Substitutions in a nanobody against citrate lyase acyl carrier protein

We start with a nanobody that sits against strands and loops of its target, the citrate lyase acyl carrier protein from Nitrobacter. All structures and outcomes here are computed rather than measured, so each verdict on binding is a prediction from scoring a modeled interface.

Target: MSSWTLGARKPLQGDGLEIDITIDGGDPLTLDTLEAETLEAGLGKALAGIDNASGRISCVNAATQIIVAVDKVTVASLRYEKAERLRGHLKELLAGKGTEFSDSGAVEDQPHTSVP

Starting nanobody: QVQLVESGGGLVQAGGTLKLSCAASGSLSSLNILAWYRQAPGKQRELVASILDNDLTDYADSVKGRFTISKDNAENTLYLRMNSLKPEDTAVYYCKAIEFTRGGLDKYWGQGTQVTVSS

Here is the predicted structure of the unmutated complex.
């Protein structure tokens, strides 16, 4: 079972944002803005039952969890509720609303419910 | 291209044990996610158990403590050991594999094997 933190920062060069995702307290994965948009959309498709891959990112619905892979390496196994929260906070970061989020306080074993 | 073939299903009395096998035509070690699903008549197909390429496992709540997923990379075979079987475990059991590729993913399913648990 994976937990995550999410942070946004301005890159040293160029425009846009870099999104750092830390899984289970490990080394951060850094996504540029386009990759973060891809992850947000991919989580949405996988939550709707559509396994998908685009660029570096794959999202697979495994009936109880969403599996996220980056560069062909599985990086997270997220219960649906956590995947929905990650997706929502990615949207907020991409819209410029906040700079840090974490997967805190959630009941990790609840079954998937439909996304409104 | 990977082909998956399930075996080991059958009729068993409640409380019994079965071990399912899923033989792969290619290397299991190249597959990123391996899983067992089941589908009872008139119900949605559901995940039973999964094992990732880092050997982390997960189980549906309905089977935790009774079922064990494992794999043998040398034999290219995925297993599901089912203990304390109940009539509600009656279903067609499928193995599934996911291989992540550059820019995509490949999904492989077996043909299924019937498990019937009588009271």
């Amino acid at each position: 079972m994976s937990s995550w933190t999410l942070g946004a920062r301005k890159p040293l060069q160029g425009d846009g944002l870099e999104i750092d995702i830390t899984i289970d307290g490990g080394d951060p994965l850094t996504l540029d803005t386009l990759e973060a948009e891809t992850l947000e959309a991919g989580l949405g498709k996988a939550l709707a039952g559509i396994d998908n891959a685009s660029g570096r990112i794959s999202c697979v619905n495994a009936a109880t969890q969403i599996i996220v892979a980056v560069d062909k390496v599985t990086v997270a196994s997220l219960r649906y509720e956590k995947a929905e929260r990650l997706r929502g906070h990615l949207k907020e970061l991409l819209a410029g609303k906040g700079t840090e989020f974490s997967d805190s306080g959630a009941v990790e074993d609840q079954p998937h419910t439909s996304v409104p | 291209q990977v082909q998956l073939v399930e075996s080991g299903g059958g009729l068993v009395q409640a409380g019994g044990t079965l071990k399912l096998s899923c033989a792969a035509s290619g290397s299991l070690s190249s597959l990123n996610i391996l899983a067992w699903y089941r589908q009872a008549p008139g119900k949605q197909r559901e995940l039973v158990a999964s094992i990732l390429d880092n050997d982390l496992t997960d189980y549906a709540d309905s089977v935790k403590g009774r079922f064990t997923i494992s794999k043998d990379n040398a034999e290219n075979t995925l297993y599901l050991r089912m203990n304390s079987l109940k009539p509600e475990d009656t279903a067609v059991y499928y193995c599934k594999a996911i291989e992540f590729t550059r820019g995509g993913l490949d999904k492989y399913w077996g043909q299924g094997t019937q498990v019937t648990v009588s009271s």

Numbering is sequential along each chain, with no antibody scheme. In the binder's CDR3, Phe100 rests against target Ser58, Val60, Ala69 and Lys72, Ile98 meets target Val60, and Lys96 and Lys107 form salt bridges with target Asp51. Binder Ile33 lies on target Ile67, and framework Leu47 on target Ala62 and Ala63. Each round makes substitutions in the current lead, the best binder so far.

Round 1, p.Gly104Ser in CDR3, is about level by the score, so the starting design stays. The glycine only grazes target Ala53 and Ser58, and the serine variant cannot be placed reliably.

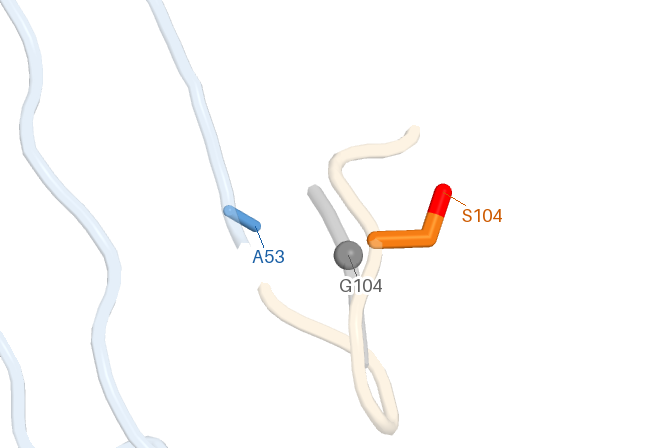
Binder p.Gly104Ser beside target Ala53, with the old side chain gray, the new one orange and target residues blue. These views use one predicted model apiece and draw its polar contacts as dashes; a bond that most other predictions lack is treated as absent in the text.

Round 2, p.Thr101Leu + p.Arg102Ile in CDR3, is superior by the score and becomes the current lead. Binder position 101 stays peripheral, but where Arg102 brushed target Lys72, Ile102 settles against target Asp71 and Lys72. Binder Gly103 gains a backbone hydrogen bond with target Gly55, and binder Leu105 reaches target Asp51. Removing a positive charge beside a lysine may help, though neither substitution is tested alone.

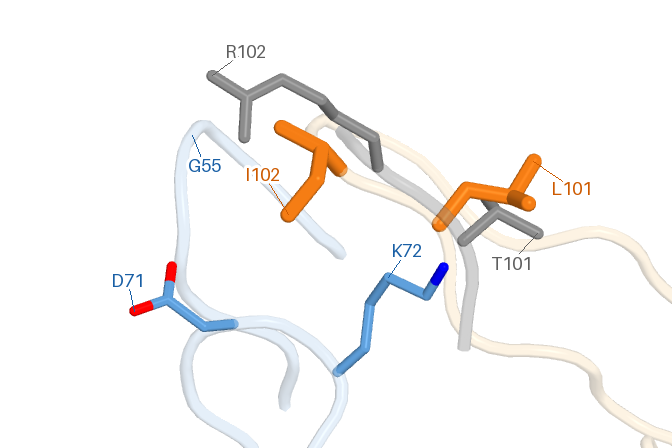
Binder p.Thr101Leu + p.Arg102Ile with target Gly55, Asp71 and Lys72.

Round 3 brings p.Phe100His + p.Leu105Asn, which is far inferior by the score. In the current lead, Phe100 covers target Ser58, Ala69 and Lys72, while Leu105 lies along target Asp51, Asn52 and Ala53. Polar replacements plausibly spoil that packing, but the variant's placement is too uncertain to tell.

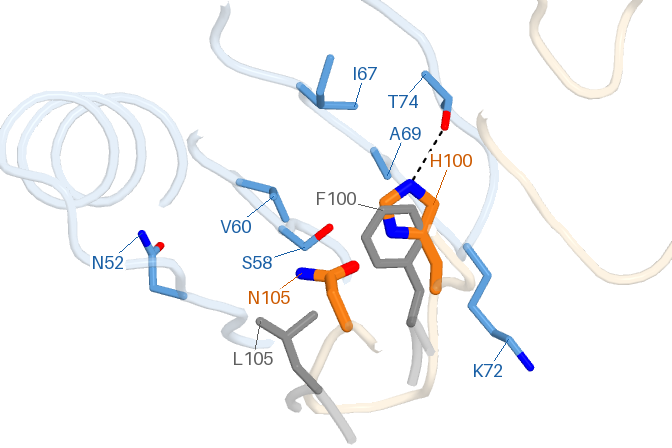
Binder p.Phe100His + p.Leu105Asn among target residues including Asn52, Ser58, Ala69 and Lys72.

Round 4 returns to p.Gly104Ser, which this time is superior by the score and is kept. Glycine and serine alike only skim target Ala53, so the contacts do not explain the gain. The contrast with round 1 suggests that the effect depends on the surrounding loop.

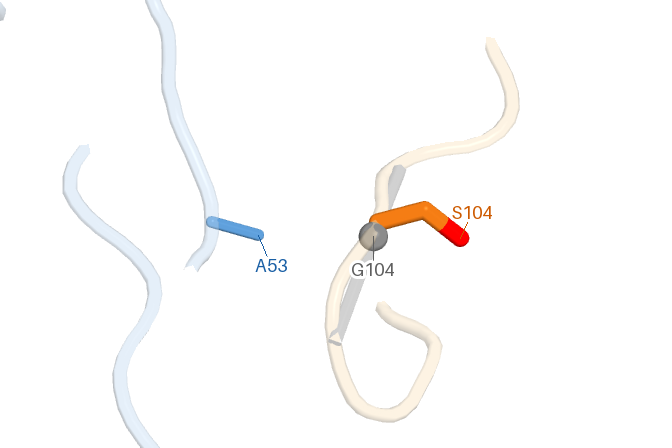
Binder p.Gly104Ser next to target Ala53.

In round 5, p.Ile102Asp + p.Leu105Arg proves far inferior by the score. The isoleucine lay against target Asp71 and Lys72, and the leucine against target Asp51, Asn52, Ala53 and Val60. No dependable pose emerges for the variant, but charges may be poor replacements for nonpolar packing, even beside charged target residues.

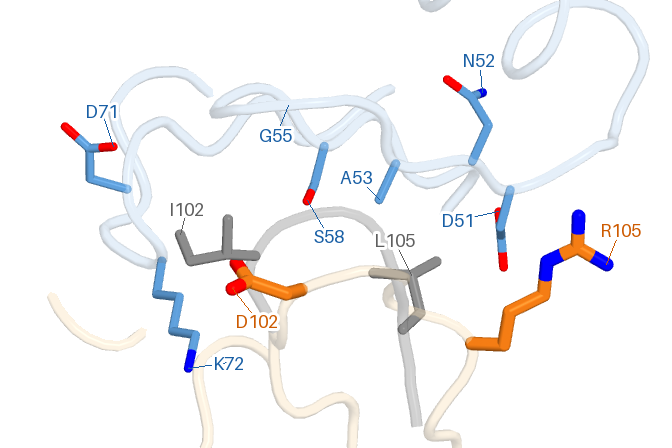
Binder p.Ile102Asp + p.Leu105Arg with target residues including Asp51, Ala53, Asp71 and Lys72.

Round 6, p.Ser50Val in CDR2, roughly ties by the score and is not kept. Serine lightly touches target Ala62 and Ala63, and valine just Ala62. Elsewhere, binder Lys107 gains a salt bridge to target Asp51 while binder Asp58 loses its hydrogen bond to the target Thr64 backbone, and such shifts may cancel.

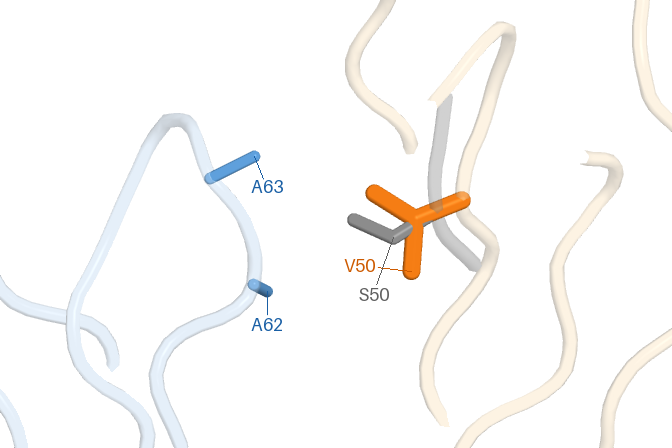
Binder p.Ser50Val beside target Ala62 and Ala63.

Round 7 tries p.Asp58His in CDR2, and the result is inferior by the score. The aspartate nestles against target Ala63, Thr64 and Gln65, hydrogen bonding to the backbone of the latter two and to the threonine side chain. Histidine leans on target Gln65 and bonds to target Ser77 instead. A compact carboxylate, a good acceptor for backbone amides, probably fits this loop better.

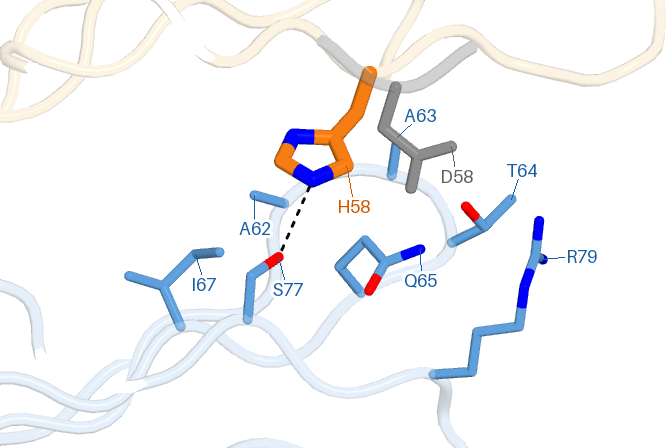
Binder p.Asp58His with target residues including Ala63, Thr64, Gln65 and Ser77.

Round 8, p.Ile33Phe + p.Phe100Gln, is far inferior by the score. In CDR1, Ile33 touched target Val60 and Ile67, whereas Phe33 touches target Ala62 and Ile67. Binder Gln100 hydrogen bonds to target Ser58 but gives up the ring's packing, and the pose shifts. Either substitution could be responsible.

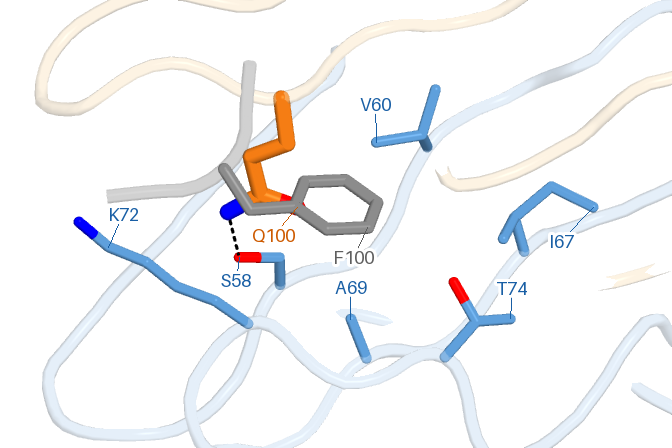
Binder p.Phe100Gln among target residues including Ser58, Ala69 and Lys72.

For round 9 we have p.Leu28Ile + p.Ile102Arg, greatly inferior by the score. CDR1 position 28 makes no lasting target contact either way. Binder Arg102 trades isoleucine's packing for a salt bridge with target Asp71, but also approaches target Arg56. Repulsion and lost packing may outweigh the bridge, although an indirect effect of the CDR1 substitution remains possible.

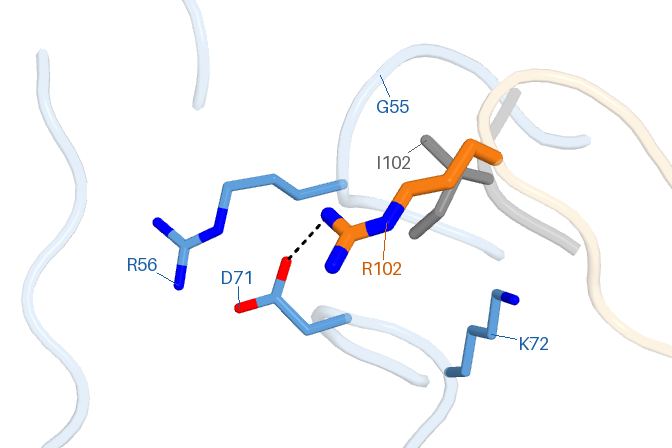
Binder p.Ile102Arg with target Gly55, Arg56, Asp71 and Lys72.

Round 10, p.Ser50Glu + p.Asp58Ser, comes out inferior by the score. Binder position 50 remains marginal, now brushing target Ala62 and Gln65. At binder position 58, the aspartate's network dwindles to hydrogen bonding with target Gln65, and binder Lys96 loses its salt bridge. This echoes round 7, though the glutamate may contribute.

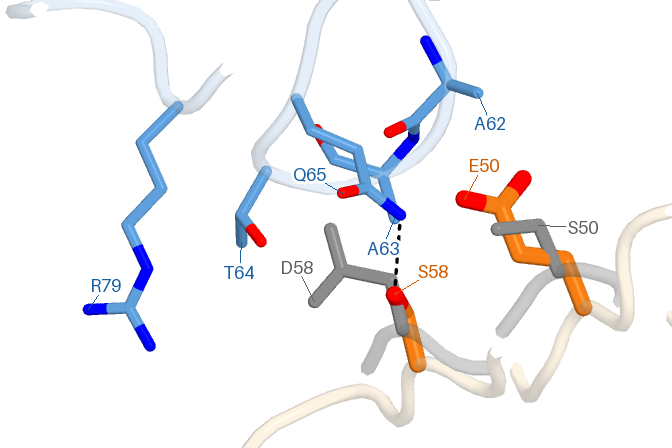
Binder p.Ser50Glu + p.Asp58Ser with target Ala62 through Gln65 and Arg79.

Round 11 makes p.Phe100Leu alone, and by the score it is inferior. Leucine retains target Lys72 but loses Ser58 and Ala69, and binder Ile102 slips off target Asp71. Being hydrophobic seems insufficient here, with the broad, flat ring spanning surface that leucine cannot.

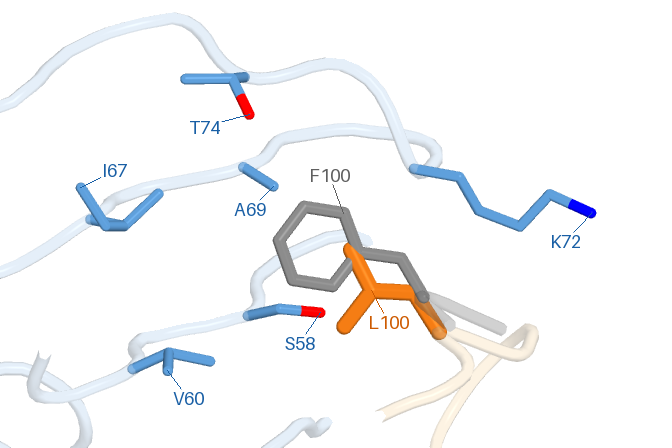
Binder p.Phe100Leu among target residues including Ser58, Ala69 and Lys72.

Round 12, p.Lys96Tyr in CDR3, is comparable by the score, and the current lead stands. The salt bridge to target Asp51 becomes a glancing touch, while binder Asn32 and Asp53 gain hydrogen bonds to the target. The bridge appears dispensable, or else compensated.

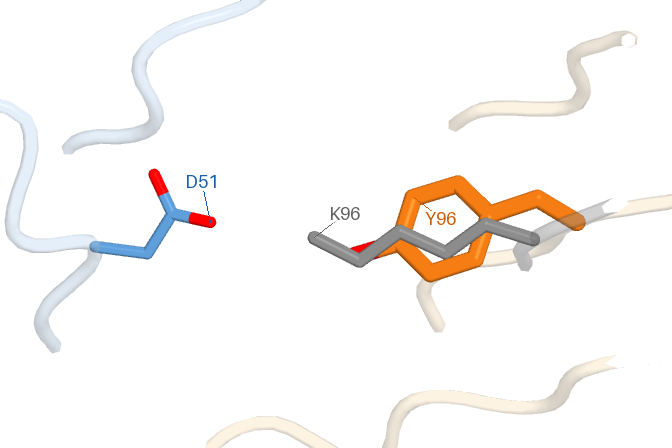
Binder p.Lys96Tyr beside target Asp51.

In round 13, p.Leu101Tyr is inferior by the score. Both side chains merely graze target Ser58 and Lys72, so local contacts offer no explanation. Farther away, binder Asp58 loses part of its hold on target Ala63 through Gln65, which may matter.

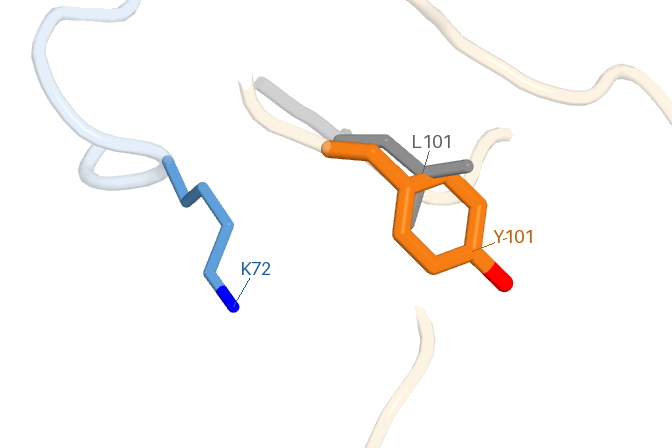
Binder p.Leu101Tyr beside target Lys72.

Round 14, p.Leu105Thr, is far inferior by the score. Leucine presses against target Asp51, Asn52, Ala53 and Val60, whereas threonine only skims target Asn52, Ala53, Ser58 and Val60. Binder Asp58 also loses bonds to the target backbone. With just one substitution, we can infer that this site prefers a longer, nonpolar side chain.

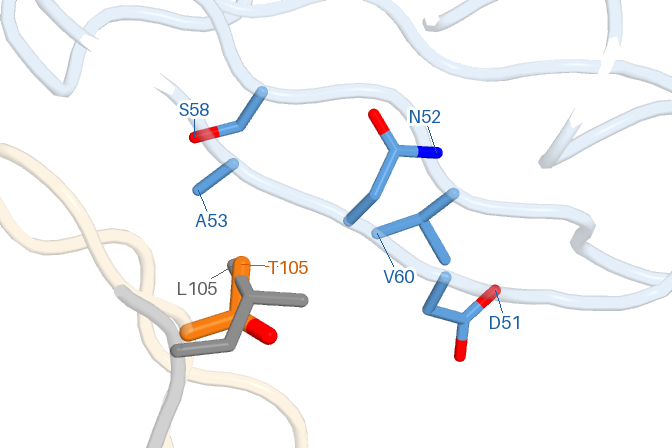
Binder p.Leu105Thr with target Asp51, Asn52, Ala53, Ser58 and Val60.

Round 15 pairs p.Ile98Met + p.Gly103Glu in CDR3 and ranks as far inferior by the score. Methionine keeps isoleucine's contact with target Val60. Glutamate lies against target Ser54 and still bonds to the Gly55 backbone, but glycine's backbone-to-backbone pairing is gone. The loop may need glycine's flexibility, though the two effects cannot be separated.

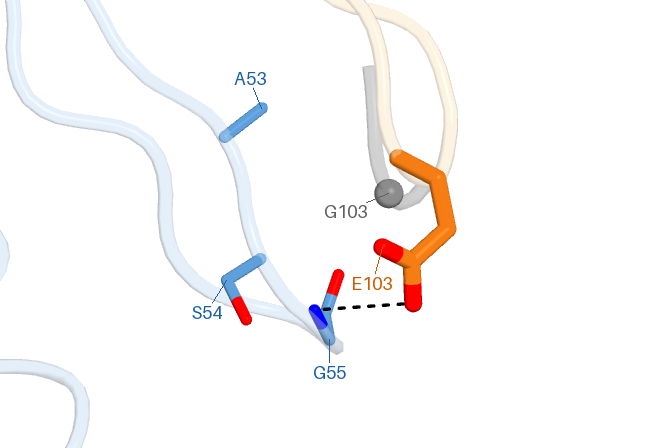
Binder p.Gly103Glu with target Ala53, Ser54 and Gly55.

Round 16, p.Ile33Met in CDR1, is superior by the score and is carried forward. Methionine keeps target Val60 and lets go of Ile67. Meanwhile binder Leu47 reaches target Asn61, and binder Ser50 settles on target Ala62, hydrogen bonding to its backbone. The flexible, unbranched side chain may let its neighbors seat more closely.

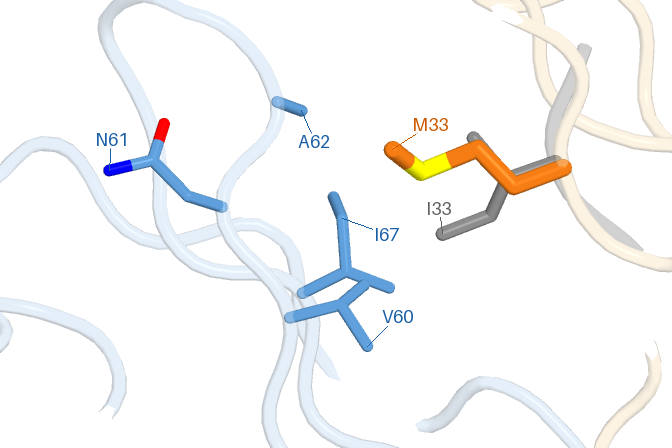
Binder p.Ile33Met with target Val60, Asn61, Ala62 and Ile67.

In round 17, p.Asp58Glu + p.Phe100Leu is far inferior by the score. Aspartate engaged target Ala62 through Gln65, but glutamate holds only Gln65, and leucine again retains only target Lys72. The drop exceeds that of round 11, suggesting that the acid's length matters too, although the current lead has since changed.

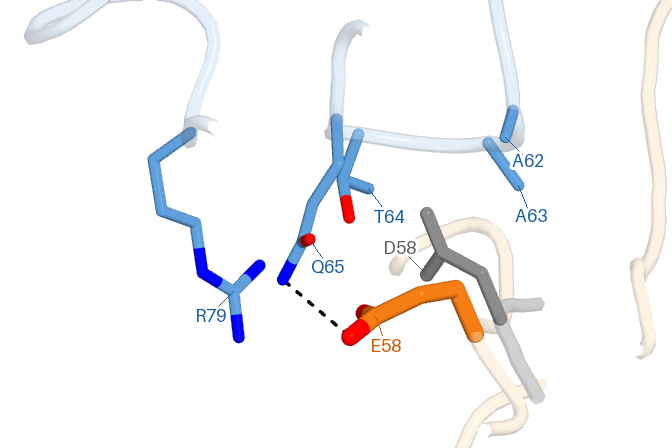
Binder p.Asp58Glu with target Ala62 through Gln65 and Arg79.

Round 18, p.Asp58Met + p.Leu105Trp, is greatly inferior by the score. Methionine cannot reproduce aspartate's hydrogen bonds to target Thr64 and Gln65, and tryptophan may be too bulky for leucine's place along target Asp51 through Ala53. Without a trustworthy pose, both explanations remain conjecture.

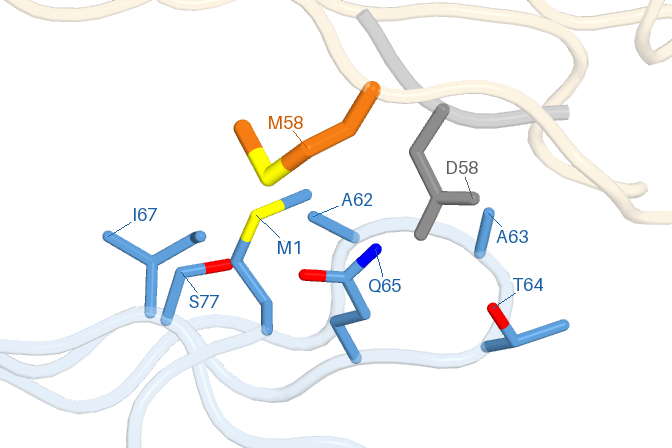
Binder p.Asp58Met among target residues including Ala62 through Gln65.

The best design overall is that of round 16, carrying p.Ile33Met + p.Thr101Leu + p.Arg102Ile + p.Gly104Ser. It is far superior to the start by the score, and its interface is predicted with moderate confidence.

Final nanobody: QVQLVESGGGLVQAGGTLKLSCAASGSLSSLNMLAWYRQAPGKQRELVASILDNDLTDYADSVKGRFTISKDNAENTLYLRMNSLKPEDTAVYYCKAIEFLIGSLDKYWGQGTQVTVSS

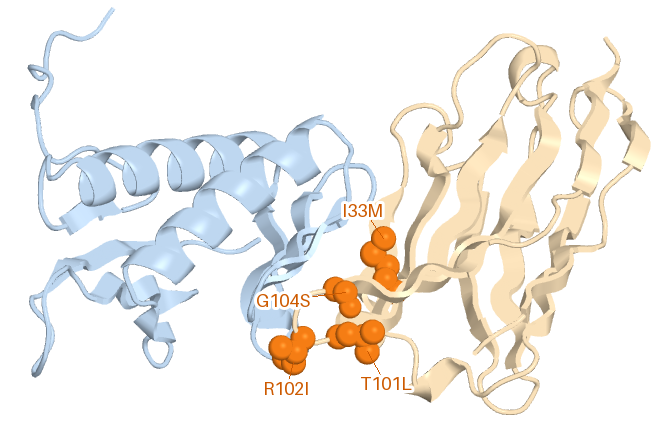
The final complex, with the target pale blue, the binder pale orange and side chains that differ from the start as orange spheres.

So what does this target want? The predictions favor nonpolar packing from the binder's CDR3: phenylalanine at 100 across target Ser58, Val60, Ala69 and Lys72, and leucine at 105 along target Asp51 through Ala53. In CDR2 they favor a short hydrogen bond acceptor, aspartate at 58, facing target Thr64 and Gln65. They also prefer flexible methionine at binder position 33 and, in the final loop, serine at 104 and leucine over tyrosine at 101. Support for binder Ile102, against target Asp71 and Lys72, and for binder Gly103, paired with target Gly55, comes only from combined substitutions.

The predictions argue against smaller or polar side chains at binder positions 100 and 105, against replacing Asp58 and, more tentatively, against charges at 102, 103 or 105 and great bulk at 105. Although this surface carries charges, the models appear to reward close packing and backbone hydrogen bonds more than added salt bridges.